The target is the ribonuclease VapC from a Spirochaetaceae bacterium. The site is a largely helical surface bordered by strands and loops, with both hydrophobic and charged side chains. The binder is a nanobody.

Target sequence: MIGIDTSFLVAFELKDHPSHDSARWVASENVDEGFALTSQVLAEFVHVVTDARRFDRPLTMSDALARATTWWNGRELTQVQPSAAAVSLFLTWMHVYGLGRKRLLDTMLAATYKANGISLVISSNWRDFALFPGMHPITI

Starting nanobody: QVQLVESGGGLVQPRGSLRLSCAASGFDVEFSEMSWYRQAPGKEREMVSTISGGSGETNYSDSVKGRFTISRDNAKNTVYLHMNSLKPEDTAVYYCNAEVALRFPWGQGTQVTVSS

Here is the predicted structure of the unmutated complex.
Amino acid sequence: MIGIDTSFLVAFELKDHPSHDSARWVASENVDEGFALTSQVLAEFVHVVTDARRFDRPLTMSDALARATTWWNGRELTQVQPSAAAVSLFLTWMHVYGLGRKRLLDTMLAATYKANGISLVISSNWRDFALFPGMHPITI
Amino acid sequence: QVQLVESGGGLVQPRGSLRLSCAASGFDVEFSEMSWYRQAPGKEREMVSTISGGSGETNYSDSVKGRFTISRDNAKNTVYLHMNSLKPEDTAVYYCNAEVALRFPWGQGTQVTVSS
């Protein structure tokens, strides 16, 4: 079971993204492992791909939400959510590693996957996940 | 299981019309990018038309603009290709394709033959 982060979804879905082909290829190599997805990643994906400051031709809100809906309801996708254990782990990691405000969302995501028994995370930001014990990034 | 089944192909005279159907199962056409492609004997498969998930924005190849119309019926979970003013060069196997998260299903195709 492989946890998805936002950087992977953005690369996978945007045909003009520099890592588009790599994201699609790495996903195809790992399809039999199955993928996990959390609501935080969906919200971040929609926020990123609709941002006119980031893209010359951002997705419309309607098109971004359609893609998010397809991913959330996909048969190969396992929906996971933060538990009380995930929140406790997130707070412990923030404290133990002395992490700053820019690491809040990535640490919560990693803790959510870890608490759900998911140690593999597909991402372009592998260094952000490699810090956490028992987390193993798959680089796109 | 995600599947696409095309139908509606056949033999038609030049300047005739035909409607192709692509029935989808295992996902909602409303939220997925749906496409029609065609492949003539000895040629590469080429895009004919697309319809975006959500907004339903359409796009057409130059060779079919003004003659073909893509549409969808969300209640029937089906995408259509309305083909008018058909020409012998439109003779091909027509394929439906979707982008559904990690899956990119293709139908088996439906033959369209425009008599010369």
């Amino acid at each position: 079971m492989i946890g998805i982060d936002t950087s992977f979804l953005v690369a996978f879905e945007l045909k003009d993204h520099p890592s588009h082909d790599s994201a699609r290829w790495v996903a195809s190599e790992n399809v039999d492992e199955g993928f996990a997805l959390t609501s935080q990643v969906l919200a971040e994906f929609v926020h990123v791909v609709t941002d006119a400051r980031r893209f010359d031709r951002p997705l419309t809100m309607s098109d971004a939400l359609a893609r998010a809906t397809t991913w959330w309801n996909g048969r190969e996708l396992t929906q996971v959510q933060p538990s009380a254990a995930a929140v406790s782990l997130f707070l412990t990691w923030m404290h133990v590693y002395g992490l700053g405000r820019k690491r809040l969302l990535d640490t919560m995501l990693a803790a959510t996957y870890k608490a759900n028994g998911i140690s593999l995370v597909i991402s372009s930001n592998w260094r952000d996940f490699a810090l956490f014990p028992g987390m193993h990034p798959i680089t796109i | 299981q995600v599947q696409l089944v095309e139908s509606g192909g056949g033999l038609v005279q030049p300047r005739g019309s035909l409607r192709l159907s692509c029935a989808a199962s295992g996902f909602d056409v409303e939220f997925s990018e749906m496409s029609w492609y065609r492949q003539a004997p000895g040629k590469e498969r080429e895009m004919v038309s697309t319809i975006s998930g959500g907004s339903g924005e359409t796009n057409y190849s130059d060779s079919v603009k003004g003659r073909f119309t893509i549409s969808r019926d969300n209640a029937k979970n089906t995408v259509y290709l309305h083909m008018n003013s058909l020409k012998p060069e439109d003779t091909a196997v027509y394929y439906c394709n979707a982008e559904v998260a990690l899956r990119f299903p293709w139908g088996q195709g439906t033959q369209v033959t425009v008599s010369s």

Every structure here is modelled, and every verdict on binding rests on a prediction of the interface rather than a measurement. Numbering runs sequentially along each chain, not by an antibody scheme. Each step makes its swaps in the template, the best nanobody so far.

Problem: What do Asp28Glu in CDR1 and Ser52Thr in CDR2 do to the starting design?

Solution: Predicted affinity holds about level, so the template stays. Neither acid at position 28 keeps a steady contact, and threonine, like serine, only grazes the target's Asp63.

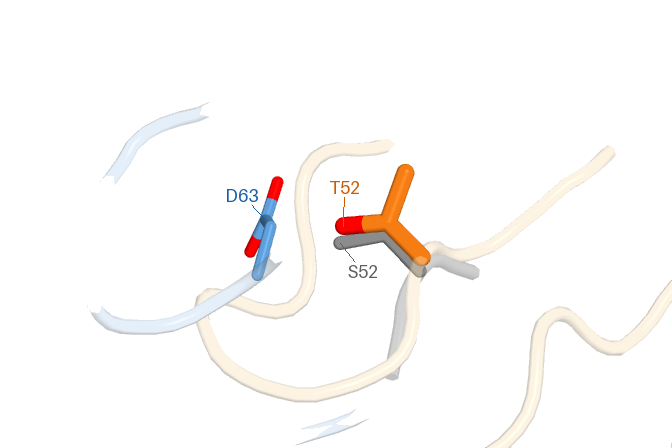
Ser52Thr beside Asp63, with the old side chain gray, the new one orange and target residues blue. Dashes in these pictures mark polar contacts in a single prediction; the text counts only contacts that most of the models share.

Problem: What if Asp28Glu comes with Glu99Tyr in CDR3?

Solution: Computed binding drops sharply, and the pair is discarded. Glu99 forms salt bridges with the target's Lys15 and Arg24, whereas the variant cannot be placed reliably. Since Glu28 was tolerated before, the bulky tyrosine is the likelier cause.

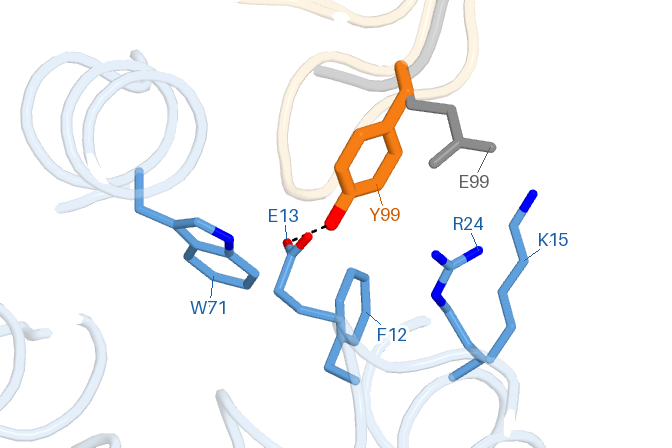
Glu99Tyr with target Phe12, Glu13, Lys15 and Arg24.

Problem: How do Phe31Leu in CDR1 and Phe104Tyr in CDR3 fare?

Solution: The variant is predicted to bind more weakly and is dropped. Leu31 keeps the packing against target Ala66 and Thr69 and the backbone hydrogen bond to Thr70. Tyr104 still lies against target Phe12 and Arg24, adding a hydrogen bond to the latter. These contacts do not explain the loss.

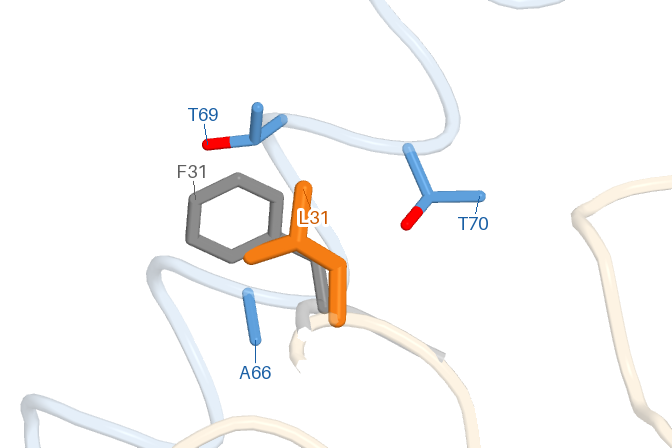
Phe31Leu with target Ala66, Thr69 and Thr70.

Problem: What follows from Ser32Thr in CDR1 with Glu99Gln?

Solution: Predicted affinity rises, making this the template. Gln99 trades both salt bridges for a hydrogen bond to target Glu13, and the binder's Val100 loses its packing on target Thr70, which position 32 still only brushes. A neutral amide may suit this mix of charges better than an acid, though neither swap is tested alone.

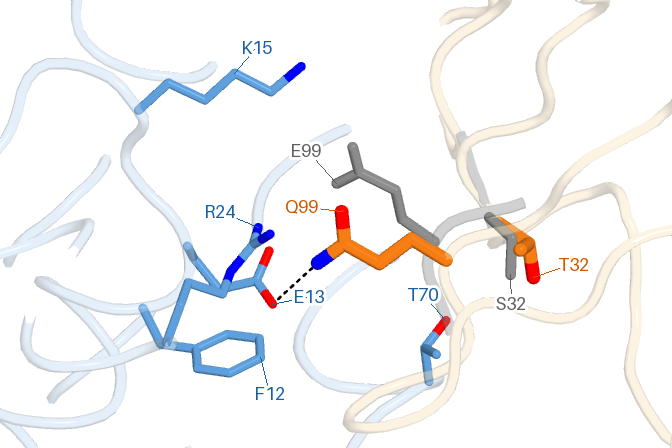
Glu99Gln and Ser32Thr with target Glu13, Lys15, Arg24 and Thr70.

Problem: What is the effect of Phe31Ile with Phe104Lys?

Solution: Computed binding goes down steeply, and the template stands. Both rings rest on the target, Phe31 on Ala66 and Thr69, and Phe104 on Phe12 and Arg24. The variant has no dependable model, but lysine near that arginine could be repelled.

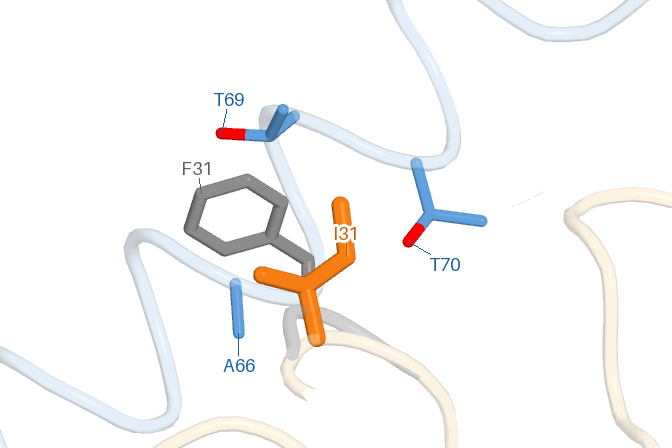
Phe31Ile with target Ala66, Thr69 and Thr70.

Problem: What happens with Thr32Ser and, in CDR3, Leu102Phe?

Solution: This design is predicted to bind more tightly and becomes the template. Leu102 touches target Phe12, Phe35, Trp71 and Glu76. Phenylalanine also reaches Ile4, Phe8, Leu9 and Leu77, and its backbone hydrogen-bonds to Glu76. The binder's Arg103 gains packing on target Val31, while its Phe31 loses the bond to Thr70 and its Glu33 a salt bridge to Lys15. With position 32 still peripheral, fuller filling of a hydrophobic pocket probably explains the gain.

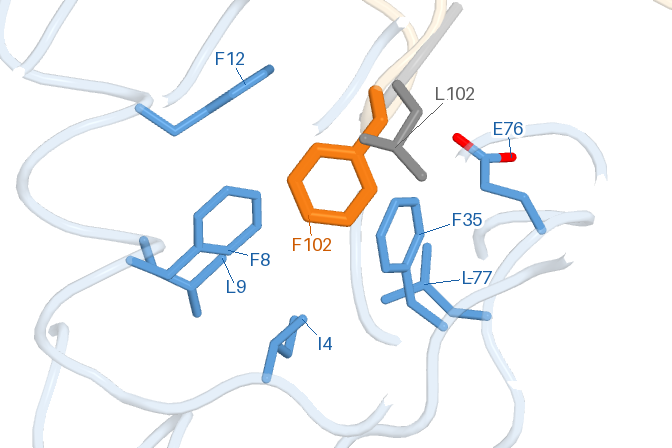
Leu102Phe among target Ile4, Phe8, Leu9, Phe12, Phe35 and Leu77.

Problem: How does CDR2 respond to Ser55Trp and Glu57Gly?

Solution: Predicted affinity falls far, and neither is kept. Ser55 hydrogen-bonds to target Ser62 and Asp63, while Glu57 sits uncomfortably near that same acid. The variant's position is uncertain; tryptophan may be too large for this close polar contact.

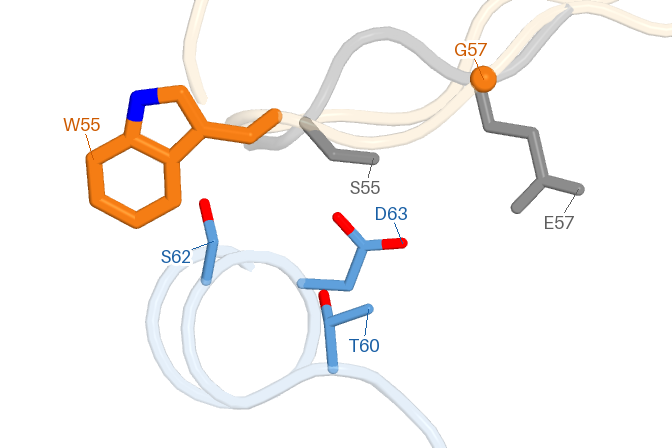
Ser55Trp and Glu57Gly laid onto the earlier design's pose, near target Ser62 and Asp63.

Problem: What about Gln99Trp with Ala101Thr in CDR3?

Solution: The pair is predicted to bind much more weakly and is set aside. Gln99 bonds to target Glu13 and Ala101 nestles against Trp71. No trustworthy complex emerges, and either enlargement might crowd the loop.

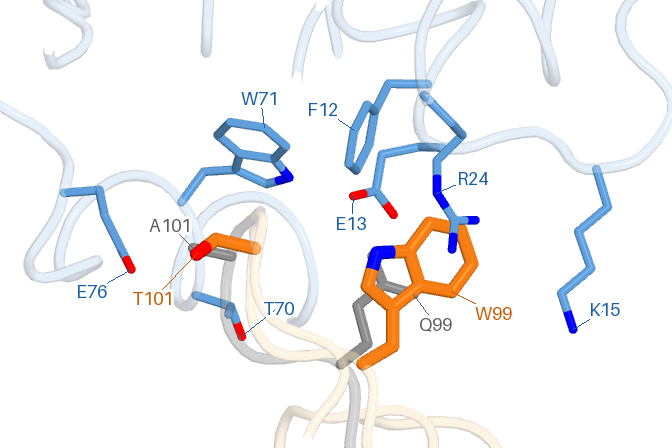
Ala101Thr and Gln99Trp with target Glu13, Thr70 and Trp71.

Problem: Where do Glu57Arg and Phe102Ile lead?

Solution: Computed binding barely moves, leaving the template in place. Arg57 turns a like-charge approach to target Asp63 into a salt bridge, and the binder's Glu33 regains Lys15. Ile102 picks up target Ala27 but loses Ile4, Phe8, Leu9, Leu77 and the backbone bond to Glu76. Better charge pairing may offset an emptier pocket.

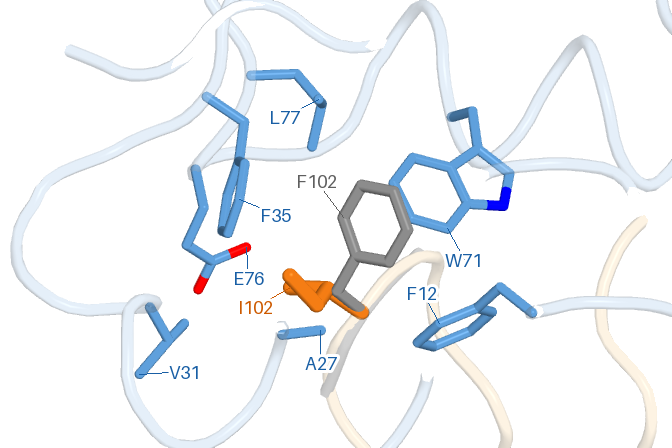
Phe102Ile with target Phe12, Ala27, Phe35 and Trp71.

Problem: What comes of Ser32His with Arg103Lys in CDR3?

Solution: Predicted affinity plunges, so both are dropped. Arg103 lies against target Val31 and forms salt bridges with Asp32 and Glu76; the binder's Ser32 skims Thr70. Lysine keeps the charge, but without a reliable model the blame cannot be assigned.

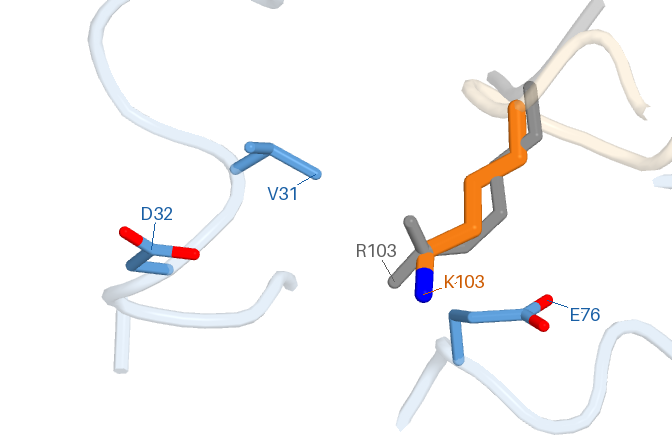
Arg103Lys with target Val31, Asp32 and Glu76.

Problem: And if Ser32His accompanies Phe31Tyr?

Solution: Computed binding goes down a long way, and the template is unchanged. Tyr31 keeps target Ala66 but loses Thr69, His32 presses on Thr70, and the binder's Glu33 regains Lys15. The larger side chains may fit poorly against this helix, and histidine becomes a suspect in the previous step too.

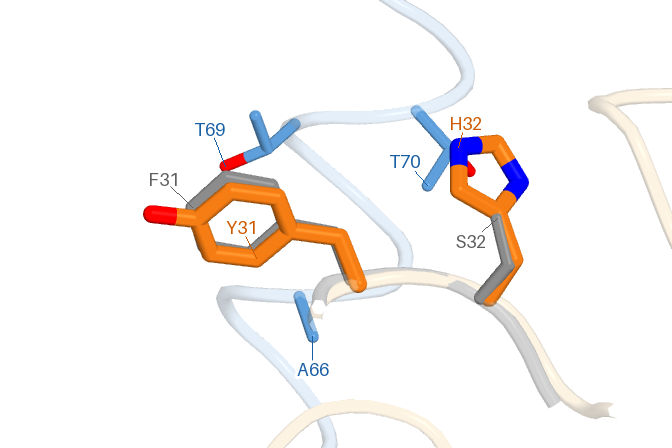
Phe31Tyr and Ser32His with target Ala66, Thr69 and Thr70.

Problem: How do Gln99Asp and Arg103His perform?

Solution: Much weaker binding is predicted, and the pair goes no further. The variant's placement is unresolved. Plausibly, aspartate is repelled by target Glu13, where glutamine made a hydrogen bond, and mostly neutral histidine cannot replace arginine's salt bridges.

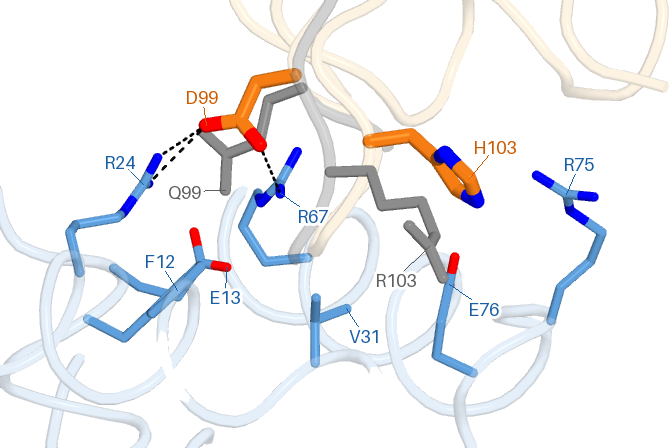
Gln99Asp and Arg103His with target Glu13, Arg24, Val31 and Glu76.

Problem: What results from Ser32Thr with Arg103Asp?

Solution: Predicted affinity falls steeply, and the template stays. Asp103 gives up arginine's packing and salt bridges and puts a negative charge beside target Glu76. Neighbouring Phe102 loses target Leu9 and its bond to Glu76, although Phe31 recovers its bond to Thr70. Thr32 was tolerated earlier, which points to the charge reversal.

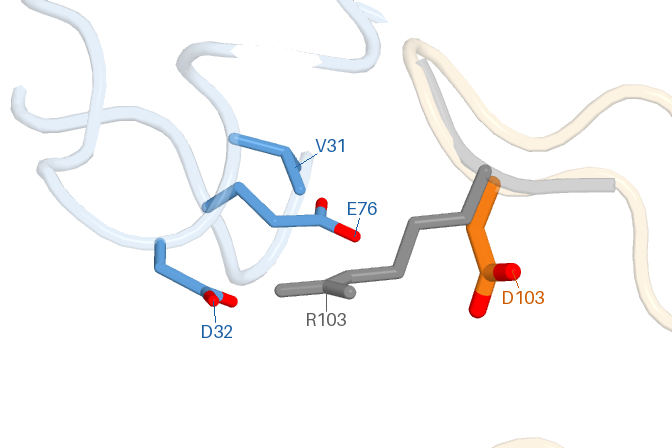
Arg103Asp with target Val31, Asp32 and Glu76.

Problem: What do Ser52Ala and Gly54Glu do in CDR2?

Solution: Computed binding goes down heavily, so neither carries forward. Both original residues lightly touch target Asp63, with Gly54 also near Ser62 and Ala66. The variant finds no convincing fit; glutamate could bring both crowding and repulsion.

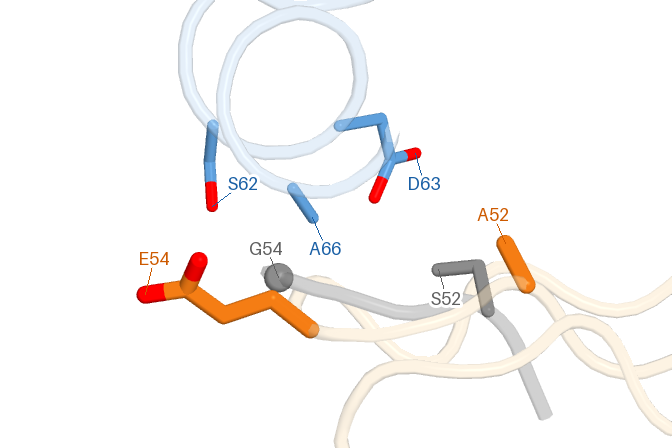
Gly54Glu and Ser52Ala with target Ser62, Asp63 and Ala66.

Problem: How does Phe31Leu fare alongside Arg103Tyr?

Solution: The variant is predicted to bind about as well, and the template is retained. Leu31 preserves the packing on target Ala66 and Thr69. Tyr103 loses the salt bridges but still rests on target Val31 and Glu76, while the binder's Glu33 pairs with Lys15 and its Ser52 bonds to Asp63. Positive charge at 103 thus appears dispensable here.

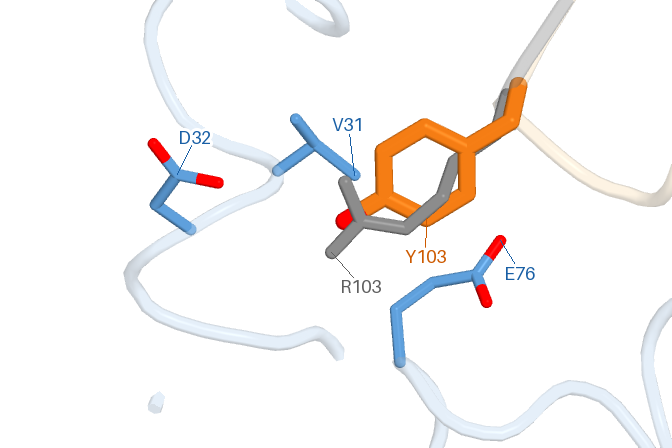
Arg103Tyr with target Val31, Asp32 and Glu76.

Problem: What is the outcome of Gly53Leu with Glu57Gln in CDR2?

Solution: Predicted affinity is far lower, and both are discarded. Gly53 skims target Asp63 and Ala66, and Glu57 lies near Asp63. No firm pose is found. Removing a like charge should do little harm, so the replaced glycine is the likelier cause.

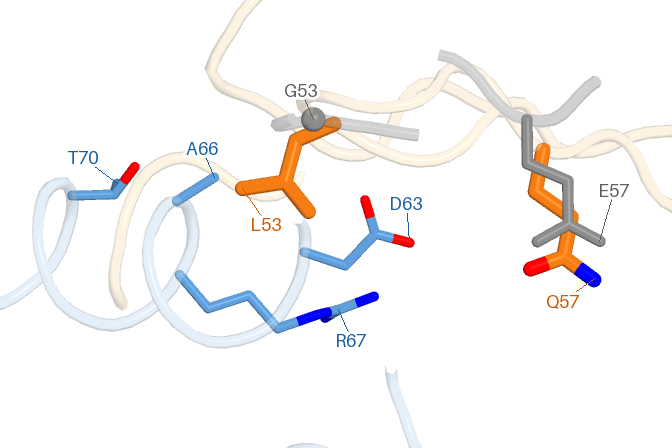
Gly53Leu and Glu57Gln with target Asp63, Ala66, Arg67 and Thr70.

Problem: What happens when Val29Phe in CDR1 joins Ser52Thr?

Solution: Computed binding goes up, giving a new template. Thr52 now packs against and hydrogen-bonds to target Asp63, Gly54's backbone bonds to it too, and the binder's Glu33 forms a salt bridge with target Arg67. Position 29 makes no steady contact before or after. Since Ser52Thr brought no gain in the first step, Phe29 or the intervening swaps may help position the loops.

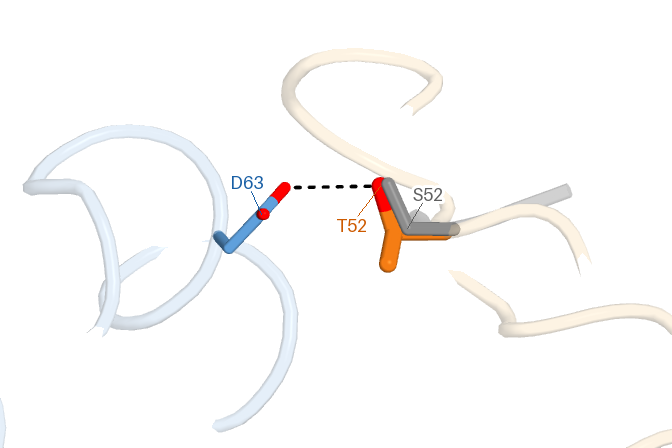
Ser52Thr beside target Asp63.

Problem: What do Ser32Gln and Gly54Val do?

Solution: The design is predicted to bind far more weakly, so the template stands. Ser32 grazes target Thr70, and Gly54's backbone bonds to Asp63. The variant cannot be positioned with confidence, perhaps because neither spot has room.

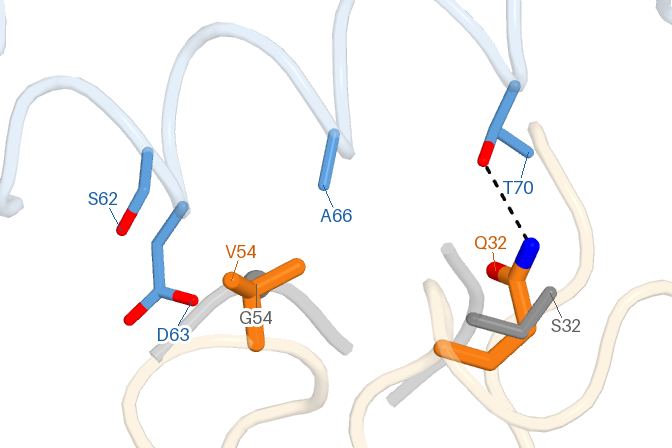
Gly54Val and Ser32Gln with target Ser62, Asp63, Ala66 and Thr70.

The best design overall carries Val29Phe, Ser52Thr, Glu99Gln and Leu102Phe. It is predicted to bind far more tightly than the start, with a confidently modelled interface.

Final nanobody: QVQLVESGGGLVQPRGSLRLSCAASGFDFEFSEMSWYRQAPGKEREMVSTITGGSGETNYSDSVKGRFTISRDNAKNTVYLHMNSLKPEDTAVYYCNAQVAFRFPWGQGTQVTVSS

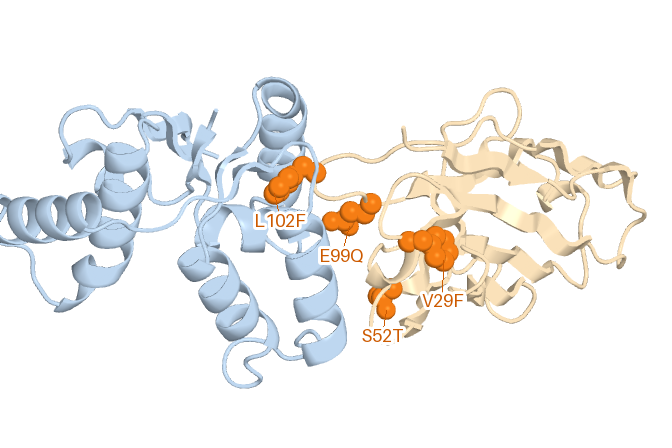
The final complex, with the target pale blue, the binder pale orange and side chains that differ from the start as orange spheres.

The predictions favor a CDR3 that covers the target's hydrophobic surface: phenylalanine at 102 in the pocket lined by Phe8, Phe12, Phe35 and Trp71, alanine at 101 against Trp71, and phenylalanine at 104 on Phe12 and Arg24. Position 103 suits arginine, or possibly tyrosine, lying across target Val31 and Glu76. At 99, the best designs carry neutral glutamine.

Along the target's Asp63 helix, they favor small hydrogen-bonding residues, Thr52 and Ser55, around glycines at 53 and 54. In CDR1, hydrophobic Phe31 covers target Ala66 and Thr69, and Glu33 pairs with Arg67.

The things to avoid, inferred from paired swaps, are an acid at 103, aspartate or a large ring at 99, bulk at 53 to 55, and anything larger than threonine at 32.